A lone lysine stands among the many aromatic and aliphatic side chains of this site on a glycoside hydrolase from a Lentisphaerota bacterium. The binder is a nanobody. Nothing here has been measured: every structure and every effect is a prediction.

Target, possibly one domain of the enzyme: MNKKEKSTKVVKSTRSSTKEGAAVKKKRHVFFIQAETGSTVSVAGSFNDWKPNDKIMKDKNGEGTFQCTVLLAPGSYQYKFCINETWCIDPNNPKFTPNDMGTLNSVLDIE

Starting nanobody: QVQLVESGGGSVQAGGSLRLSCAASGVTRGLEEIGWFRQAPGKQREFVAAIISLTRKPYYADSVKGRFTITRDNAKNTMYLQMDSLKPEDTAVYYCNAVKFQTEGDYPPYWGQGTQVTVSS

In silico complex, binder last:
Amino acid sequence: MNKKEKSTKVVKSTRSSTKEGAAVKKKRHVFFIQAETGSTVSVAGSFNDWKPNDKIMKDKNGEGTFQCTVLLAPGSYQYKFCINETWCIDPNNPKFTPNDMGTLNSVLDIE
Amino acid sequence: QVQLVESGGGSVQAGGSLRLSCAASGVTRGLEEIGWFRQAPGKQREFVAAIISLTRKPYYADSVKGRFTITRDNAKNTMYLQMDSLKPEDTAVYYCNAVKFQTEGDYPPYWGQGTQVTVSS
């Protein structure tokens, strides 16, 4: 009847949690953007603390289609691309939001 | 540093047109996003339009889409906002802004001092 890893009503031990974890509800999302072949491209946003050199995007086919895949829990995220150190919002995403600093960010909703 | 100076504001009747200019001077290399915001009396400043330097793609608030056109003349370091079919609701102070984002340091947005647009019925 009781149980340990679970922890009972009150909670503590169960990890089970395994759950909260990101692993429970994260979904695969692919970012992409067209840029000149040979460019250095990354994506930064609320999911990676806006770190510009963290999520590097690759042009696997040499055709200028840069992509990377991230796992994201459900929620709303803001992001921009950085192409050769120049920032821009996603031209293929019509959803954007202005902010108090006078800039635009692209918006991604993961359901 | 970058300085931005707006011009072209004024008074016009509803249905009329105005063209705003935003001239940039100083160290203008690296401006990544350039745009317009406006603030009417008693309201918060709201986004109007922007153009992204890399893609040259314009973006508009729903309230002005189809009536306003943003363009940029890189040779003159000047951005324009053509405002057609003006309505009294477009009355506001219009501010241009420009932003640089660089990996070695974020810079604050640059703002102009504003130009008044008044649209009367």

Numbering is sequential along each chain, with no antibody scheme. Residues belong to the binder unless marked as the target's. Each mutant is made from the parent, the best design so far, and compared with it.

What follows from changing Glu32 to Asn, Leu54 to Ile and Lys57 to Ala? In CDR1, Glu32 touches target Thr86 and hydrogen-bonds to the backbone of target Trp87. In CDR2, Leu54 meets target Ile83 and Thr86, and Lys57 bonds to the backbone of target Pro91.

Result: The modelled interaction gets far weaker, with no reliable pose. Shorter side chains may miss both backbone bonds, but the blame cannot be divided.

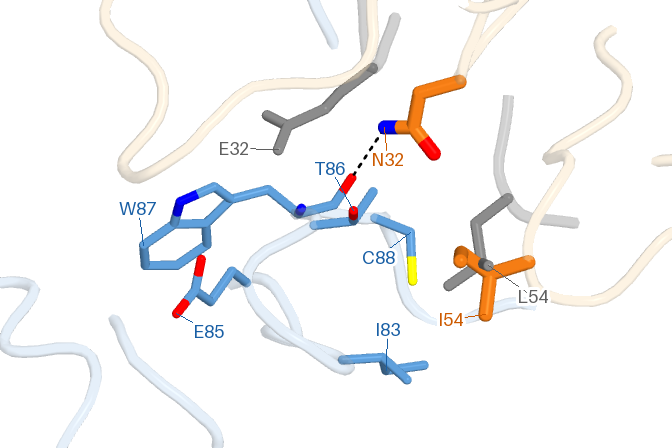
Glu32 to Asn and Leu54 to Ile near target Ile83, Thr86 and Trp87, with old side chains gray, new ones orange and target residues blue. Throughout, dashed lines are the polar contacts of just the one model drawn; the text counts only contacts that most of the models share.

How about Ile52 to Leu, Gln102 to Val and Pro109 to Ala? Ile52 rests on target Cys88 and Ile89, while the two CDR3 residues graze target Trp87 and Met101, respectively.

Result: This mutant is much inferior by the score and finds no dependable placement. Altered branching at 52 or a looser CDR3 could be responsible.

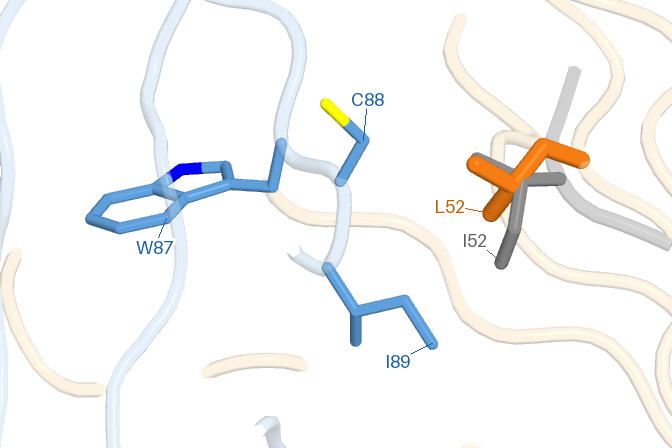
Ile52 to Leu beside target Trp87, Cys88 and Ile89.

What do Ala50 to Ile, Val99 to Ile and Thr103 to Ser do? Ala50 in CDR2 brushes target Leu104. In CDR3, Val99 lies against target Thr103, and the binder's own Thr103 against target Pro52.

Result: The predicted interaction weakens greatly, leaving the pose uncertain. Crowding at 50 is one possibility.

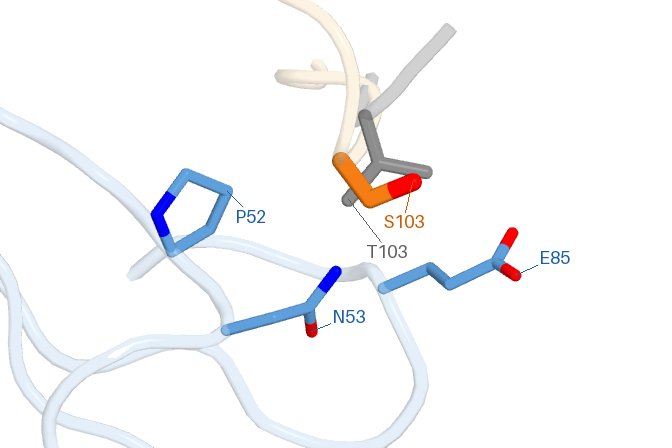
Thr103 to Ser near target Pro52, Asn53 and Glu85.

What if only Val99, on target Thr103, changes to Leu?

Result: The score is essentially unchanged, and the parent stays. Leucine keeps that contact, and framework Phe37 picks up target Pro98, without evident benefit.

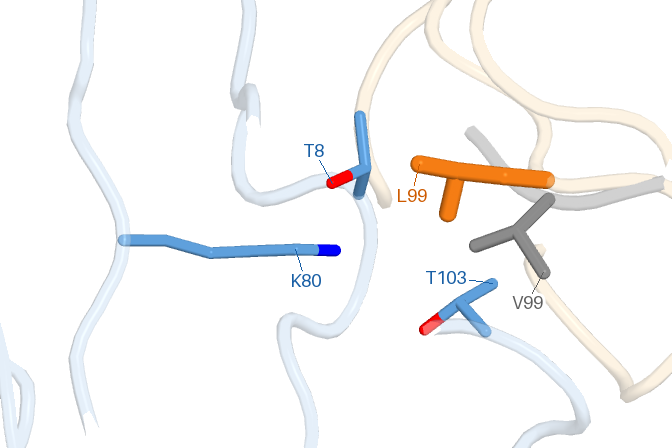
Val99 to Leu with target Lys80 and Thr103.

Where do Tyr59 to Ile, Phe101 to His and Pro109 to Glu lead? Tyr59 in CDR2 covers target Ile89, Phe96 and Leu104. Phe101 in CDR3 leans on target Trp87, and Pro109 skims target Met101.

Result: The mutant is far inferior by the score, with no trustworthy pose. Two large rings give way to smaller side chains, which plausibly costs hydrophobic packing.

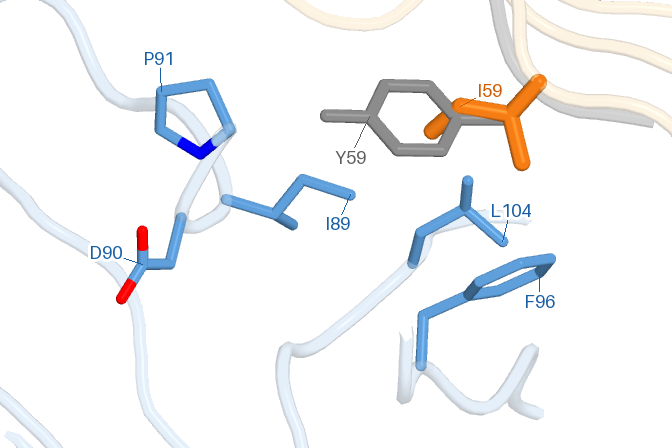
Tyr59 to Ile among target Ile89, Phe96 and Leu104.

What happens when Glu104, a CDR3 residue with no lasting target contact, changes to Pro?

Result: The modelled interaction gets stronger, and this mutant becomes the parent. Proline settles against target Trp50. Its nonpolar ring suits an indole surface, and it may also stiffen the loop.

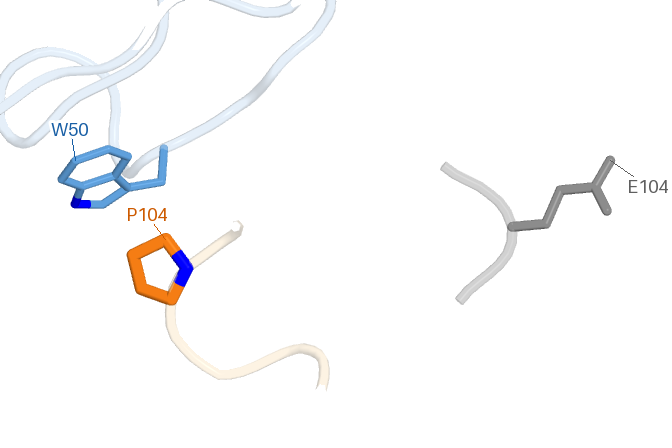
Glu104 to Pro beside target Trp50.

How does CDR3 take Thr103 to Gly, Tyr107 to Phe and Pro108 to Thr? In the new parent, Thr103 touches and hydrogen-bonds to target Trp87; the other two just reach target Met101.

Result: Superior by the score, the mutant passes on all three substitutions. Phe107 packs against target Met101 and Thr103, while Gly103 only grazes the target and Thr108 has no stable contact. Phe101 gains target Lys80, Glu32 recovers its backbone bond to target Trp87, and Pro109 loses its packing on target Met101. The loop probably reseats for better nonpolar contact, though no one substitution can be credited.

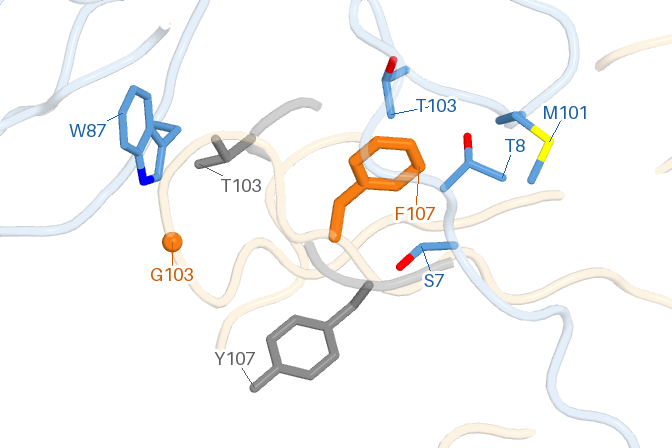
Tyr107 to Phe and Thr103 to Gly near target Trp87, Met101 and Thr103.

What comes of Asn97 to Phe? This CDR3 asparagine hydrogen-bonds to the backbone of target Gly102.

Result: The modelled interaction gets much weaker, and no clear pose emerges. A phenyl ring cannot make that bond and is probably too bulky here.

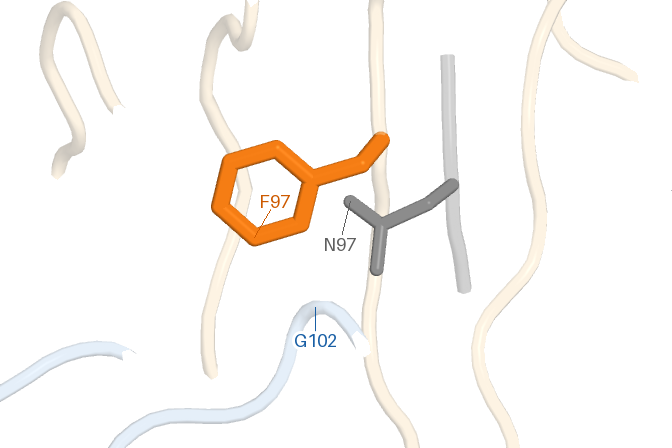
Asn97 to Phe beside target Gly102.

How does Val99 to Leu fare in the present parent, where valine still touches target Thr103?

Result: This time it is far inferior by the score. Leucine holds the contact, but framework Trp111 loses target Gly102. The remodelled CDR3 may leave less room, so a substitution tolerated in one parent can be costly in another.

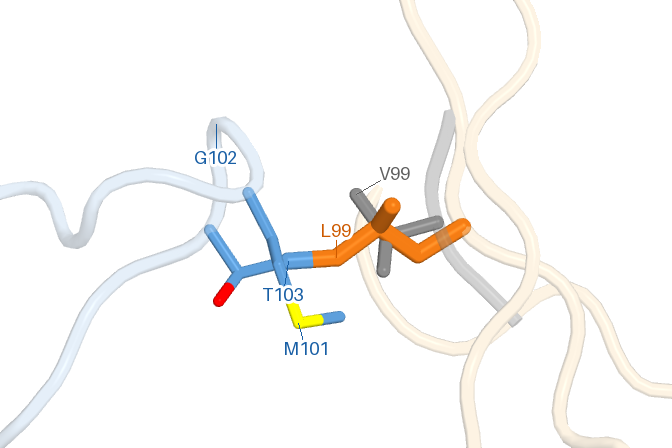
Val99 to Leu near target Met101, Gly102 and Thr103.

What about Lys57 to Met, Tyr59 to Leu and Val99 to Tyr? These positions hold, respectively, target Pro91, the target's Ile89, Phe96 and Leu104 patch, and target Thr103.

Result: The predicted interaction weakens sharply. Tyr99 adds hydrogen bonds to target Lys80 and the backbone of target Leu104. However, Met57 lacks the bond to target Pro91, Leu59 misses target Leu104, Asn97 loses its bond, and Pro104 leaves target Trp87. The new bonds apparently do not repay the losses.

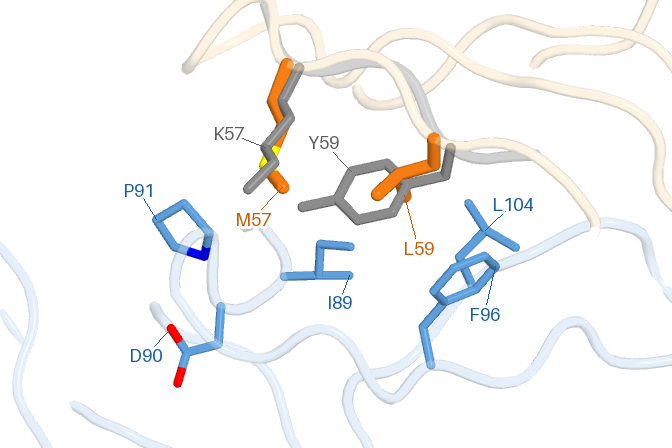
Tyr59 to Leu and Lys57 to Met near target Ile89, Pro91, Phe96 and Leu104.

What is the effect of Tyr59 to Lys, Phe101 to Met and Gly105 to Asn? Tyr59 covers its hydrophobic patch, Phe101 touches target Lys80, Trp87 and Thr103, and Gly105 in CDR3 has no regular partner.

Result: The mutant is inferior by the score. Lys59 keeps the patch and bonds to the backbone of target Asn93, Asn105 reaches target Trp50, and Glu33 bonds to target Thr103. Yet Met101 lets go of target Thr103, and Glu32, Lys57 and Asn97 lose their bonds to the target's backbone, suggesting a shifted fit.

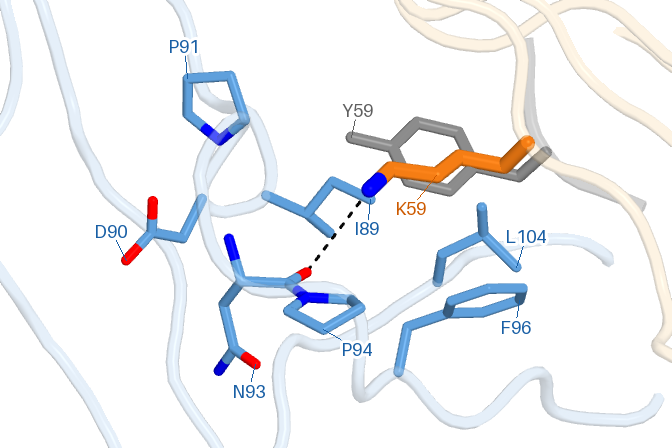
Tyr59 to Lys near target Ile89, Asn93, Phe96 and Leu104.

What if Glu32 to Phe and Glu33 to Ile accompany Tyr59 to Leu? Besides the backbone bond of Glu32 and the packing of Tyr59, this involves the salt bridge from Glu33 in CDR1 to target Lys80 and its bond to the backbone of target Leu104.

Result: The modelled interaction gets far weaker, without a credible pose. Leaving the target's lysine unpaired is a likely contributor, although Glu33 is not tested alone.

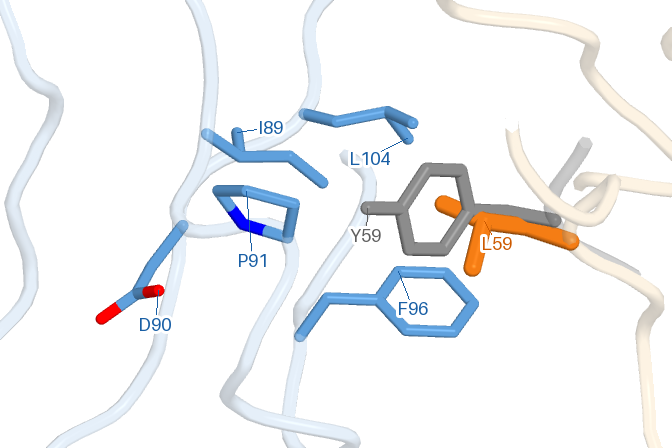
Tyr59 to Leu among target Ile89, Phe96 and Leu104.

What does Tyr59 to Arg do alone, over target Ile89, Phe96 and Leu104?

Result: The mutant is much inferior by the score and has no settled pose. A flexible, charged side chain seems a poor replacement for a ring on this nonpolar surface.

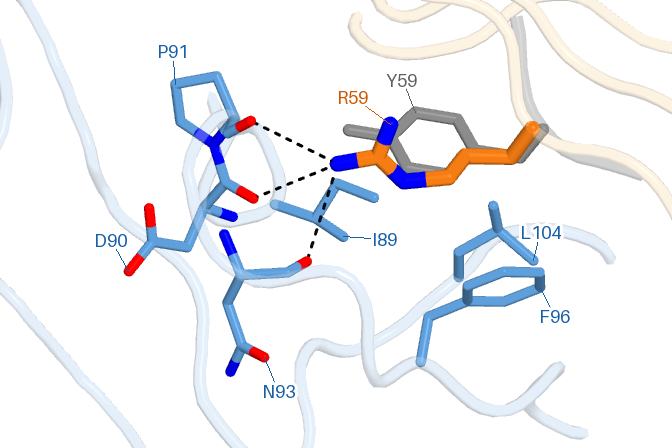
Tyr59 to Arg near target Ile89, Asp90, Phe96 and Leu104.

And Gly105, which has no steady contact, to Phe?

Result: The modelled interaction stays about level, so the parent is kept. Phe105 reaches target Trp50, but Glu32 and Asn97 lose their backbone bonds, perhaps cancelling the gain.

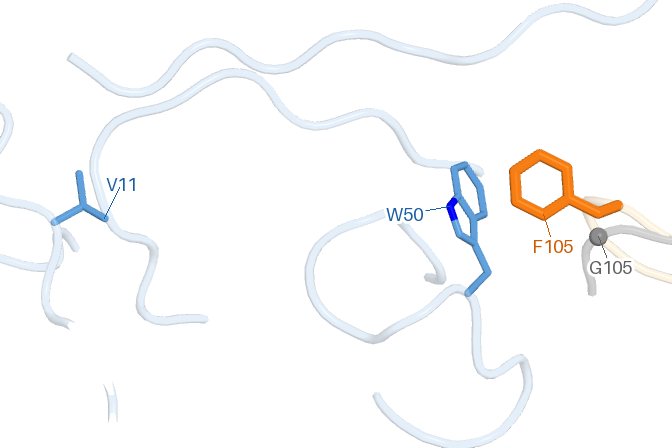
Gly105 to Phe with target Val11 and Trp50.

How does Tyr59 to Met sit on that same trio of target Ile89, Phe96 and Leu104?

Result: The predicted interaction gets far weaker. Methionine touches all three, but Ile52 loses target Cys88 and Asn97 its bond to target Gly102. Hydrophobicity alone seems insufficient; the rigid ring may help position the whole binder.

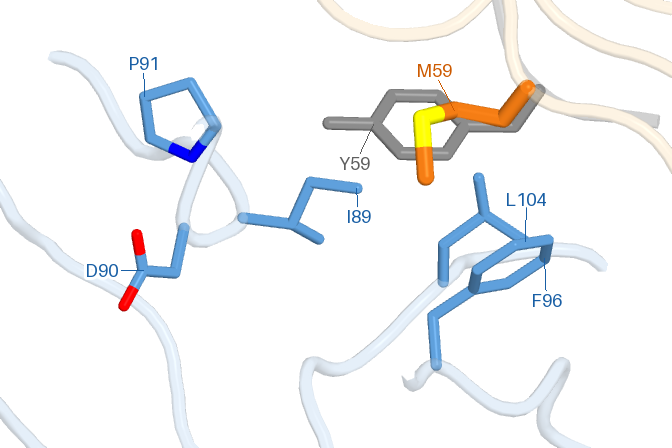
Tyr59 to Met among target Ile89, Phe96 and Leu104.

What follows from Leu54 to Lys, Thr55 to Ser and Gly105 to Leu? Leu54 lies on target Ile83, Thr86 and Cys88, Thr55 in CDR2 meets target Pro91, and Gly105 remains unengaged.

Result: The mutant is superior by the score and becomes the parent. Lys54 keeps all three contacts, presumably through its aliphatic stem, Ser55 only brushes target Pro91, and Leu105 packs against target Trp50. That added packing may help, but these substitutions are not tested separately.

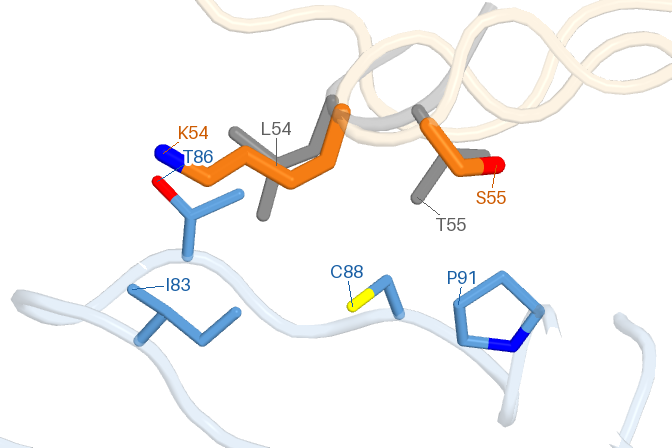
Leu54 to Lys and Thr55 to Ser near target Ile83, Thr86, Cys88 and Pro91.

This mutant is the best overall, far superior to the start by the score and with a confidently predicted interface. It carries Lys54, Ser55, Gly103, Pro104, Leu105, Phe107 and Thr108.

Final nanobody: QVQLVESGGGSVQAGGSLRLSCAASGVTRGLEEIGWFRQAPGKQREFVAAIISKSRKPYYADSVKGRFTITRDNAKNTMYLQMDSLKPEDTAVYYCNAVKFQGPLDFTPYWGQGTQVTVSS

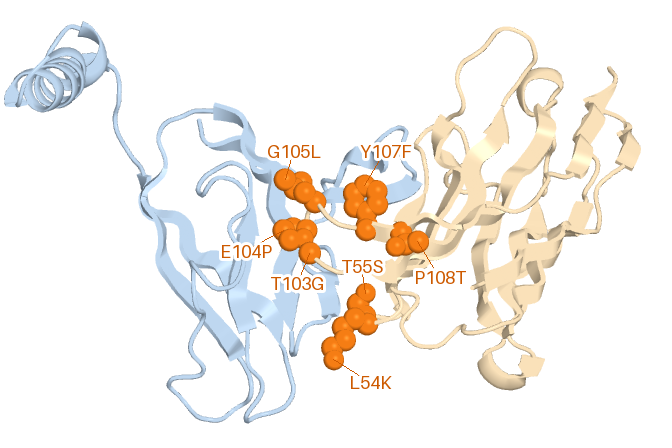
The final complex, target pale blue and binder pale orange, with side chains that differ from the start as orange spheres.

What, then, does this target want? The predictions favor tyrosine at 59 over target Ile89 and Phe96, asparagine at 97 for the backbone of target Gly102, and compact valine at 99. They also favor nonpolar CDR3 contacts: most clearly Pro104 on target Trp50, with Leu105 beside it, Phe101 on target Trp87 and Phe107 on target Met101.

With less direct support, they favor keeping Glu33 paired with target Lys80, Glu32 and Lys57 bonded to the target's backbone, and Ile52 on target Ile89. Framework Phe37, Phe47 and Trp111 supply further packing, though they are never varied. The predictions argue against nonaromatic replacements at 59, added bulk at 97 or 99, and new contacts bought at the cost of existing backbone hydrogen bonds.